Q: The target is a Bacteroidota lysozyme inhibitor LprI-like N-terminal domain-containing protein, possibly just one domain of it: MAQRMKIDNTIVGMNKAIQEMSSAYDQLLNKYYNRLLKLLKPQDKATLVTTQKDWLQFRDTESKLIRTLSKDEYSGGGTIKSNIITSSYADLVVKRCIDIFNYYNNIVQSSK

The starting binder is an antibody Fv: VH: EVQLVESGGGLVQPGGSLRLSCAASGYGGTLSLMNWVRQAPGKGLEWMGWINTGSDFSIYADSVKGRFTFSLDTSKSTAYLQMNSLRAEDTAVYYCARFTSSNFLAYWGQGTLVTVSS VL: DIQMTQSPSSLSASVGDRVTITCKASQNVNNRLAWYQQKPGKAPKALIYSASSLQSGVPYRFSGSGSGTDFTLTISSLQPEDFATYYCQQTRSNHFTFGQGTKVEIK

Predicted structure:
């Protein structure tokens, strides 16, 4: 990711690298969400499903806000806006992935 | 392109059992809930429940709890609906439909007909 | 369970008419409401998600509005291909209940 951005310095190349990172973290998020779900008791599994549904909605509405704030009337024009939008979406996915992994890992470490 | 294909429908006697299959072209995304939805002839859609496709956790509608069981074979990307103690009122077209990261049933199969009759 | 009630149960309209279908939830579902179209002999097709977001490939004559308990699907200018039954569905709870459906017939 970071190394690819150093090699490819165009806005298009930077967006592609960010999107590849976002896709990789989305797969990891799905992996650890399901691992965490398996560790929970049945009555608690529903809580995780609910929280994940709510987070997906938050991700989409926050991305919409970022697109809205990127309009010329609130900021400048140009193709750098697409990098900001793409990076902001990726940041949401990465943060959630890390949070879910930490919830999972904290349970696993506590049982040792 | 996600595609869902139901199979296993047919004619069965009251008290009998039947297993339906829902073959999918993969289970992508962060959250994937495979839903079963049925529609009796001339009637509306009835939600029956869902199974989380990444881990074998299911929630059932009250109307089918205890008689119907959802399961997965992830190696075949297939969800199953096991129906036991079938009754005439279970006669319906059965759909699988996938709830995805966009928070609605984005993908539907074509449906498979189950007829419960003597 | 959250009950979803649609009205009307059926309606007849002419090509070009503005058609409005309502859906009421028994409890607050925020914006977690979707609209589906089903033509005879076919599987349902999603039109609207999150109460007002138009699904890709759905004509702009379809729109959704509302939040909480009261929702509306509007077809601004009815076309012959819009003859179908329409369903609302909530996904706020983990029981994804449907409305009973609204049949739209074209004269």
């Amino acid at each position: 990711m970071a190394q690819r951005m150093k090699i490819d310095n165009t806005i298009v190349g930077m967006n592609k690298a960010i999107q590849e990172m976002s896709s990789a973290y989305d797969q990891l998020l799905n992996k650890y969400y399901n691992r965490l779900l398996k560790l929970l008791k049945p009555q608690d599994k529903a809580t995780l499903v609910t929280t994940q549904k709510d987070w997906l909605q938050f991700r989409d509405t926050e991305s919409k806000l970022i697109r809205t704030l990127s309009k010329d009337e609130y900021s400048g024009g140009g193709t750098i806006k697409s990098n900001i939008i793409t990076s902001s979406y990726a940041d949401l996915v990465v943060k959630r992935c890390i949070d879910i992994f930490n919830y999972y890992n904290n349970i696993v470490q506590s049982s040792k | 392109e996600v595609q869902l294909v139901e199979s296993g429908g047919g004619l069965v006697q009251p008290g009998g059992s039947l297993r339906l299959s829902c073959a999918a072209s993969g289970y992508g995304g962060t959250l994937s809930l495979m839903n079963w939805v049925r529609q009796a002839p001339g009637k509306g859609l009835e939600w029956m429940g869902w199974i989380n496709t990444g881990s074998d956790f299911s929630i059932y509608a009250d109307s089918v709890k205890g008689r119907f069981t959802f399961s997965l074979d992830t190696s075949k990307s297939t969800a199953y609906l096991q129906m036991n103690s079938l009754r005439a009122e279970d006669t319906a077209v059965y759909y699988c439909a996938r709830f995805t990261s966009s928070n609605f049933l984005a993908y539907w199969g074509q449906g498979t007909l189950v007829t419960v009759s003597s | 369970d959250i009950q979803m009630t649609q009205s009307p149960s059926s309606l007849s309209a002419s090509v070009g008419d503005r058609v409005t279908i309502t859906c009421k939830a028994s409890q607050n579902v925020n914006n977690r409401l979707a609209w589906y179209q089903q033509k005879p002999g076919k599987a349902p097709k999603a039109l609207i998600y999150s109460a007002s977001s138009l699904q890709s490939g759905v004509p702009y004559r379809f729109s959704g509005s509302g939040s909480g308990t009261d929702f509306t699907l509007t077809i601004s200018s009815l076309q012959p291909e819009d003859f179908a039954t329409y369903y609302c569905q909530q996904t706020r709870s983990n029981h994804f209940t449907f409305g009973q459906g609204t049949k739209v017939e074209i004269k």

Where is the site?

A: On a helical surface between target residues D26 and D60. Numbering is sequential along each chain; binder residues carry VH or VL, and unmarked residues are the target's. All structures and outcomes here are computed rather than measured, and real binding may differ.

Q: With the starting design as the reference, does VH F57L/S101G retain less predicted affinity?

A: Yes, far less. VH F57 lies against L37, K45, A46 and V49, and VH S101 against L56. Both swaps shrink a contacting side chain, plausibly thinning the packing, but the candidate has no reliable pose to inspect.

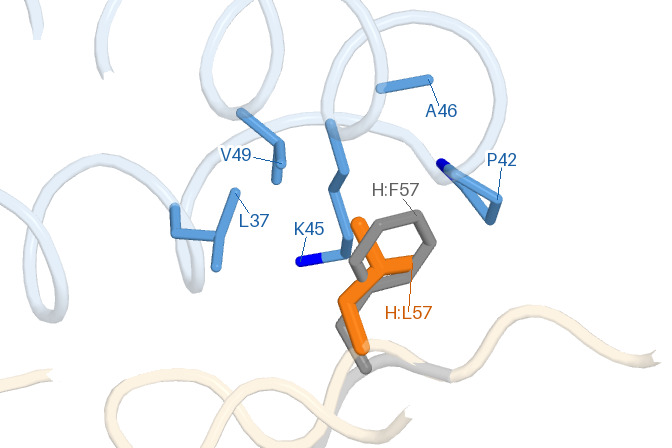
VH F57L overlaid on the reference pose near L37, K45, A46 and V49, with the old side chain gray, the new orange and the target's residues blue. Each close-up shows one of several predicted models, with close polar atoms joined by dashes; the text follows the consensus of the predictions, so the two can differ.

Q: Is VL R92Y/F96R expected to bind more tightly or more loosely?

A: Much more loosely. VL R92 only grazes K53, while VL F96 packs against it. No convincing complex emerges, but arginine at VL 96 would put a positive charge beside that lysine, a likely mismatch.

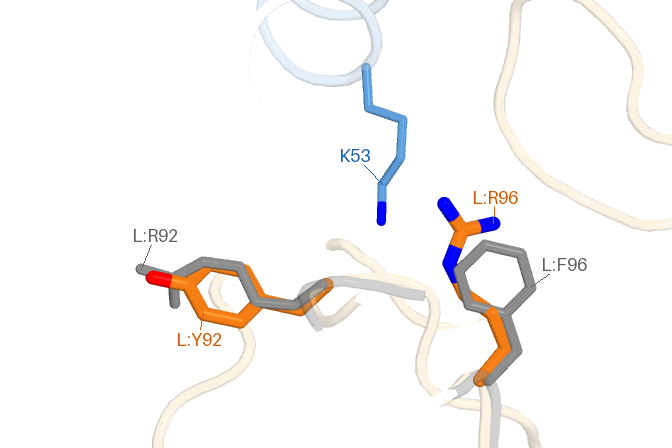
VL R92Y/F96R overlaid on the reference pose beside K53.

Q: Is VH T30N/S55E a predicted gain in affinity?

A: Yes, and it becomes the reference. VH T30 hydrogen-bonds to D26 and touches L29 and Q52. Asparagine, whose amide both donates and accepts, bonds to D26 and Q52 and touches L29 and the target's N30. VH S55 touches only K38; glutamate also reaches L37 and N34, with a backbone hydrogen bond to the latter. VH N52 gains a bond to N34 too. Either swap, or both, could be responsible.

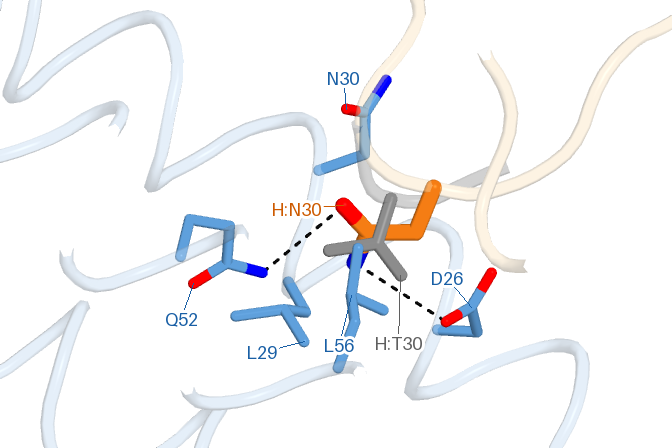
VH T30N among the target's D26, L29, N30 and Q52.

Q: What does VH N30S/E55A do to modelled affinity?

A: Lowers it. Serine keeps only the D26 hydrogen bond, and alanine still touches L37 and K38 but loses N34. Both seem too short to cover the same surface.

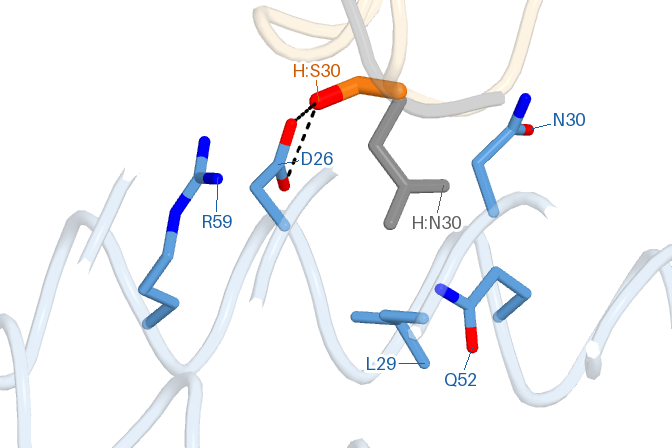
VH N30S near the target's D26, L29, N30 and Q52.

Q: Any predicted binding penalty from VH N52R/F57H?

A: Yes, a large one, with no dependable pose. VH N52 bonds to Y33 and N34 and touches L37, a space arginine may crowd. Histidine offers a smaller, more polar ring to the largely nonpolar patch under VH F57.

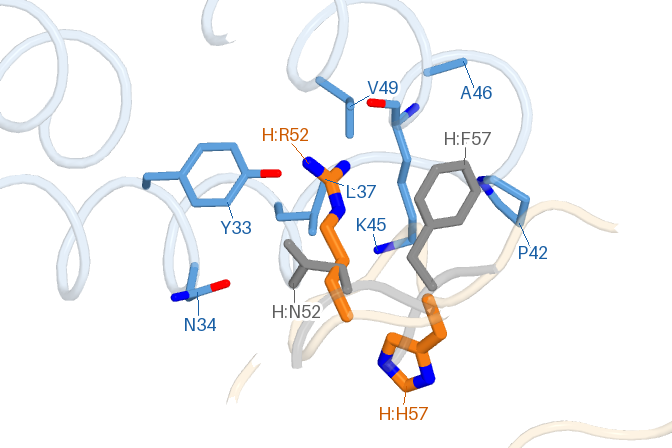
VH N52R/F57H overlaid on the reference pose near Y33, N34, L37, A46 and V49.

Q: Does VL N31S/R32L retain less computed affinity?

A: No, it holds more and takes over as the reference. Serine gives up VL N31's hydrogen bond to Q57. VL R32, salt-bridged to D54 at the start, by now merely rests on Q57, which leucine also does without a charge. Elsewhere, VH Y27 and VH N30 gain contacts with the target's N30, VH N103 bonds to K53's backbone, and VH L31 leaves K53. The local contacts don't explain the gain; the Fv may settle differently overall.

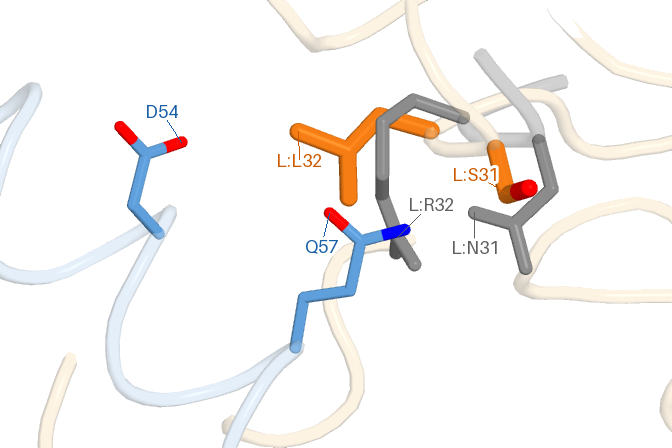
VL N31S/R32L beside D54 and Q57.

Q: Is VL L32K/T91F predicted to bind more tightly or more loosely?

A: More loosely. Lysine adds a salt bridge to D54 and hydrogen bonds to Q57 and K53's backbone, and phenylalanine preserves VL T91's backbone bond to K53. However, VH Y27 loses its contacts with D26, Q27 and N30. The cause is unclear, but extra polar contacts evidently guarantee nothing.

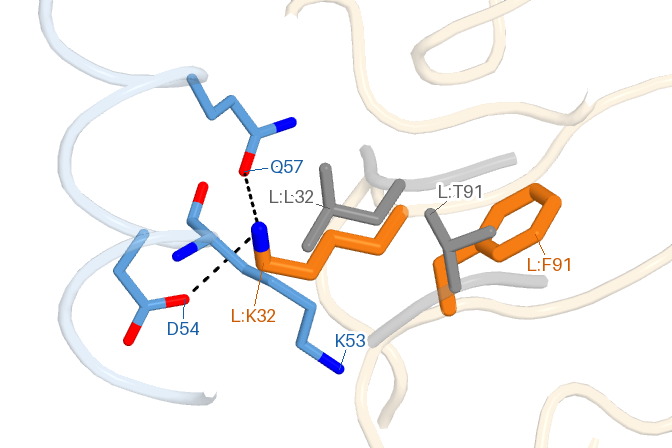
VL L32K/T91F near K53, D54 and Q57.

Q: Is VH N52L/N103S an expected gain in affinity?

A: No, it reduces affinity sharply and leaves the pose uncertain. Leucine's side chain cannot reproduce VH N52's hydrogen bonds to Y33 and N34, and serine may be too short to reach K53's backbone and L56 as VH N103 does.

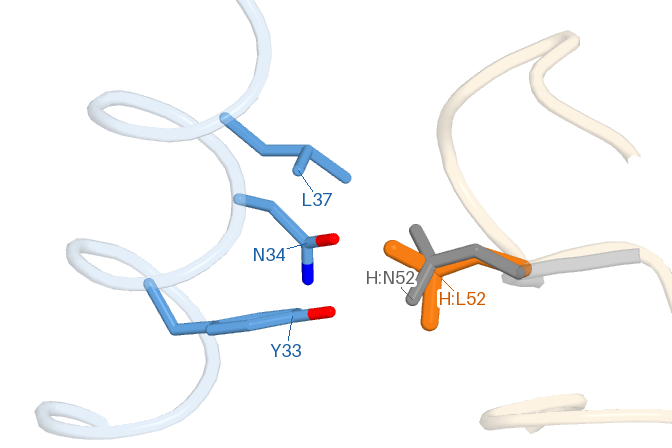
VH N52L overlaid on the reference pose near Y33, N34 and L37.

Q: What does VH G54D/VL F96L do to predicted affinity?

A: Lowers it greatly, and no trustworthy pose results. VH G54 just brushes N34, and its loop may need glycine's small size or flexibility. Leucine also removes the VL F96 ring from K53.

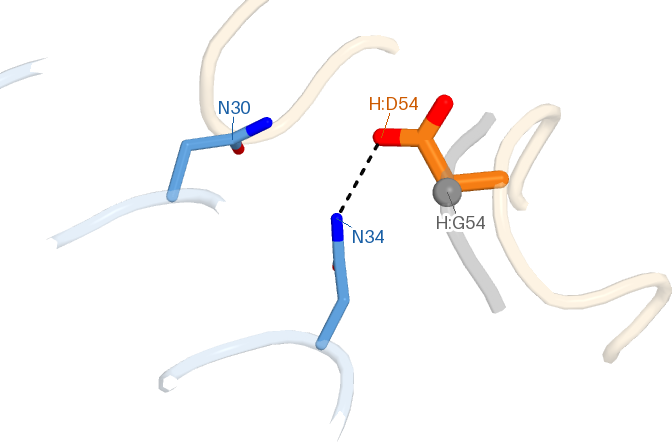
VH G54D near the target's N30 and N34.

Q: Any modelled binding penalty from VH L31W/VL S93W?

A: None to speak of, and no bonus, so the reference stands. VH L31 touches Y33 and Q52; tryptophan adds K53, L56 and a hydrogen bond to Y33. VL 93 keeps its backbone bond to K53, which needs no particular side chain. VH Y27 loses its contacts, perhaps offsetting the additions.

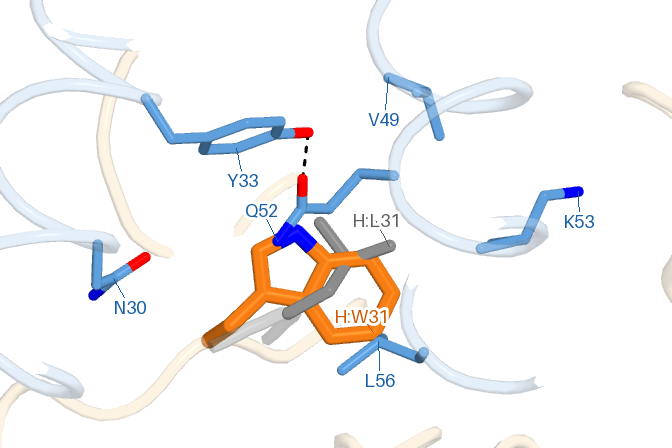
VH L31W among Y33, Q52, K53 and L56.

Q: Does VH Y27Q/G54A retain less predicted affinity?

A: Yes, much less. Tyrosine bonds to D26 and lies on Q27 and the target's N30, whereas glutamine finds no lasting contact. VH N30 also loses its hold on those D26 and N30 residues. Alanine now presses on N34, so the lost ring, a crowded loop or both could be responsible.

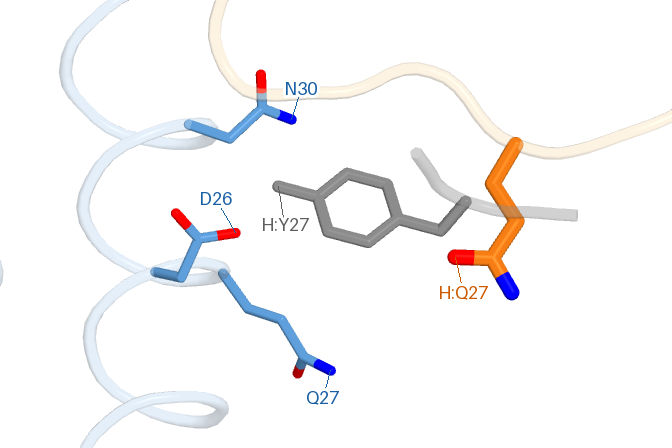
VH Y27Q near the target's D26, Q27 and N30.

Q: Is VH E55S/S101N expected to bind more tightly or more loosely?

A: Far more loosely. Serine keeps L37 and K38 but, like alanine earlier, loses N34. Asparagine retains VH S101's backbone bond to R59 and adds L56, while VH Y27 disengages. This fits a preference for glutamate's reach at VH 55, without isolating it.

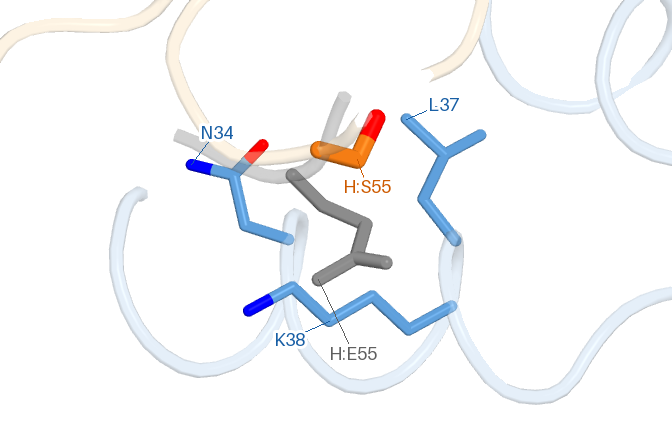
VH E55S beside N34, L37 and K38.

Q: Is VH W50L/N103W a computed gain in affinity?

A: No, it is a heavy loss, with no credible placement. Leucine removes the broad ring covering V49, and tryptophan may be too bulky where VH N103 meets K53 and L56.

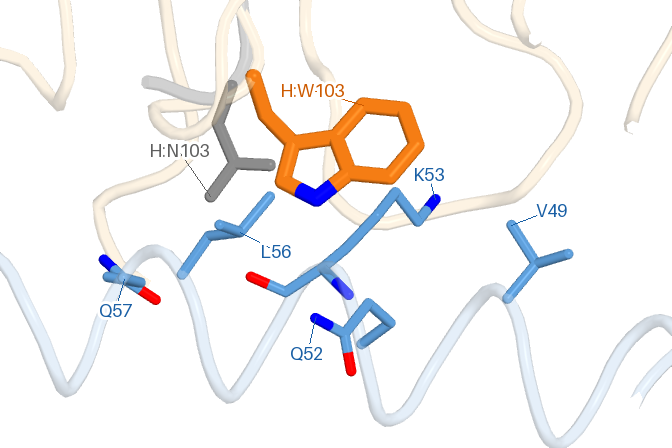
VH N103W overlaid on the reference pose near Q52, K53, L56 and Q57.

Q: What does VH L31F/N52R do to expected affinity?

A: Lowers it steeply. Phenylalanine keeps Y33 and Q52 and adds L56. Arginine bonds to the target's N30 and N34 but loses the hydrogen bond to Y33, and VH Y27 lets go. Since a larger ring at VH 31 appears in a neutral candidate, arginine is the likelier culprit.

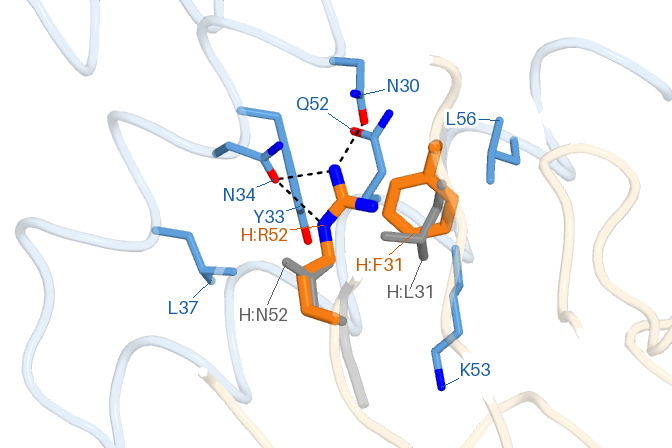
VH L31F/N52R among the target's N30, Y33, N34, Q52 and L56.

Q: Any predicted binding penalty from VL N94D/F96G?

A: Yes, a severe one, and the pose is unresolved. VL N94 bonds to T50, K53 and A46's backbone. Aspartate might suit the lysine but lacks the amide's hydrogen-bond donor, and glycine strips away the ring against K53.

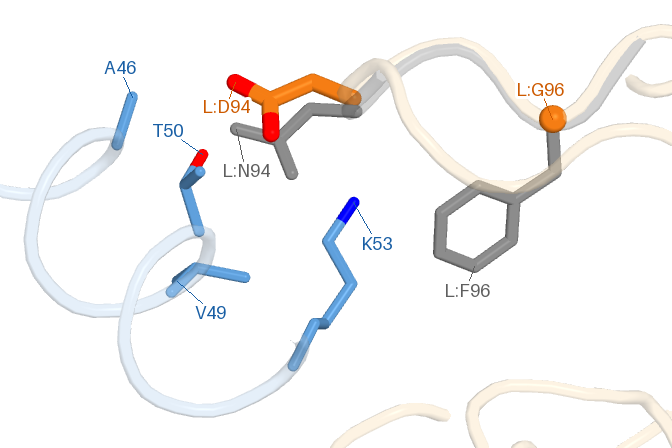
VL N94D/F96G overlaid on the reference pose near A46, T50 and K53.

Q: Does VH N30D/VL S31T retain less modelled affinity?

A: Yes, less. VH N30 bonds to the target's D26, N30 and Q52; aspartate only skims N30, possibly repelled by D26. VH Y27 loses its contacts too. Threonine gains a hydrogen bond to Q57, apparently not enough to compensate.

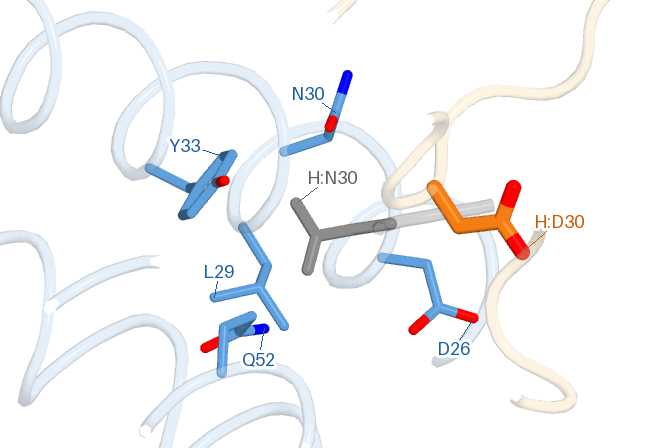
VH N30D near the target's D26, L29, N30 and Q52.

Q: Is VH N30L/VL T91Q predicted to bind more tightly or more loosely?

A: Much more loosely. Leucine lies against the target's L29, N30, W55 and L56 but makes none of asparagine's hydrogen bonds, and glutamine loses VL T91's backbone bond to K53. Added nonpolar contact seems a poor exchange for those bonds.

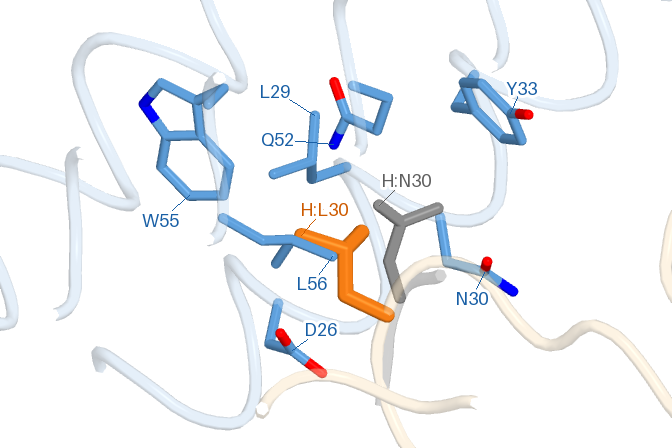
VH N30L among the target's L29, N30, W55 and L56.

Q: Which design comes out best overall?

A: The one carrying VH T30N/S55E and VL N31S/R32L. It is predicted to bind far better than the start, with moderate confidence in its interface: VH: EVQLVESGGGLVQPGGSLRLSCAASGYGGNLSLMNWVRQAPGKGLEWMGWINTGEDFSIYADSVKGRFTFSLDTSKSTAYLQMNSLRAEDTAVYYCARFTSSNFLAYWGQGTLVTVSS VL: DIQMTQSPSSLSASVGDRVTITCKASQNVNSLLAWYQQKPGKAPKALIYSASSLQSGVPYRFSGSGSGTDFTLTISSLQPEDFATYYCQQTRSNHFTFGQGTKVEIK

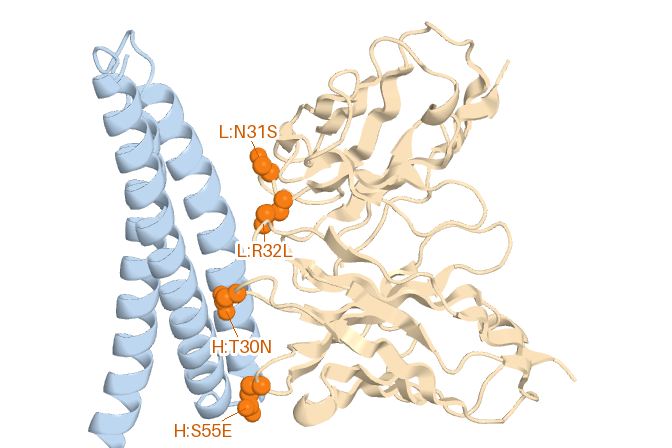
The final complex, with the target pale blue, the binder pale orange and side chains that differ from the start as orange spheres.

Q: What does this target want from a binder?

A: The predictions favor compact amides at its polar patches: VH N30 for the target's D26, N30 and Q52, and VH N52 for Y33 and N34. They favor glutamate at VH 55 along N34, L37 and K38, tyrosine at VH 27 over D26 and Q27, and aromatic rings at VH 50 and VH 57 around V49.

K53 is the hub. VH F99 and VL F96 pack against it, while VL N94, VH N103 and the backbone of VL 91 to 93 supply hydrogen bonds. Near Q57, serine at VL 31 with leucine at VL 32 is favored, and VH 31 appears to have room for a larger ring.

The predictions discourage shrinking the contacting aromatics, replacing the key asparagines or VH G54, and placing like charges beside D26 or K53. Because the swaps come in pairs, each single-position preference remains an inference.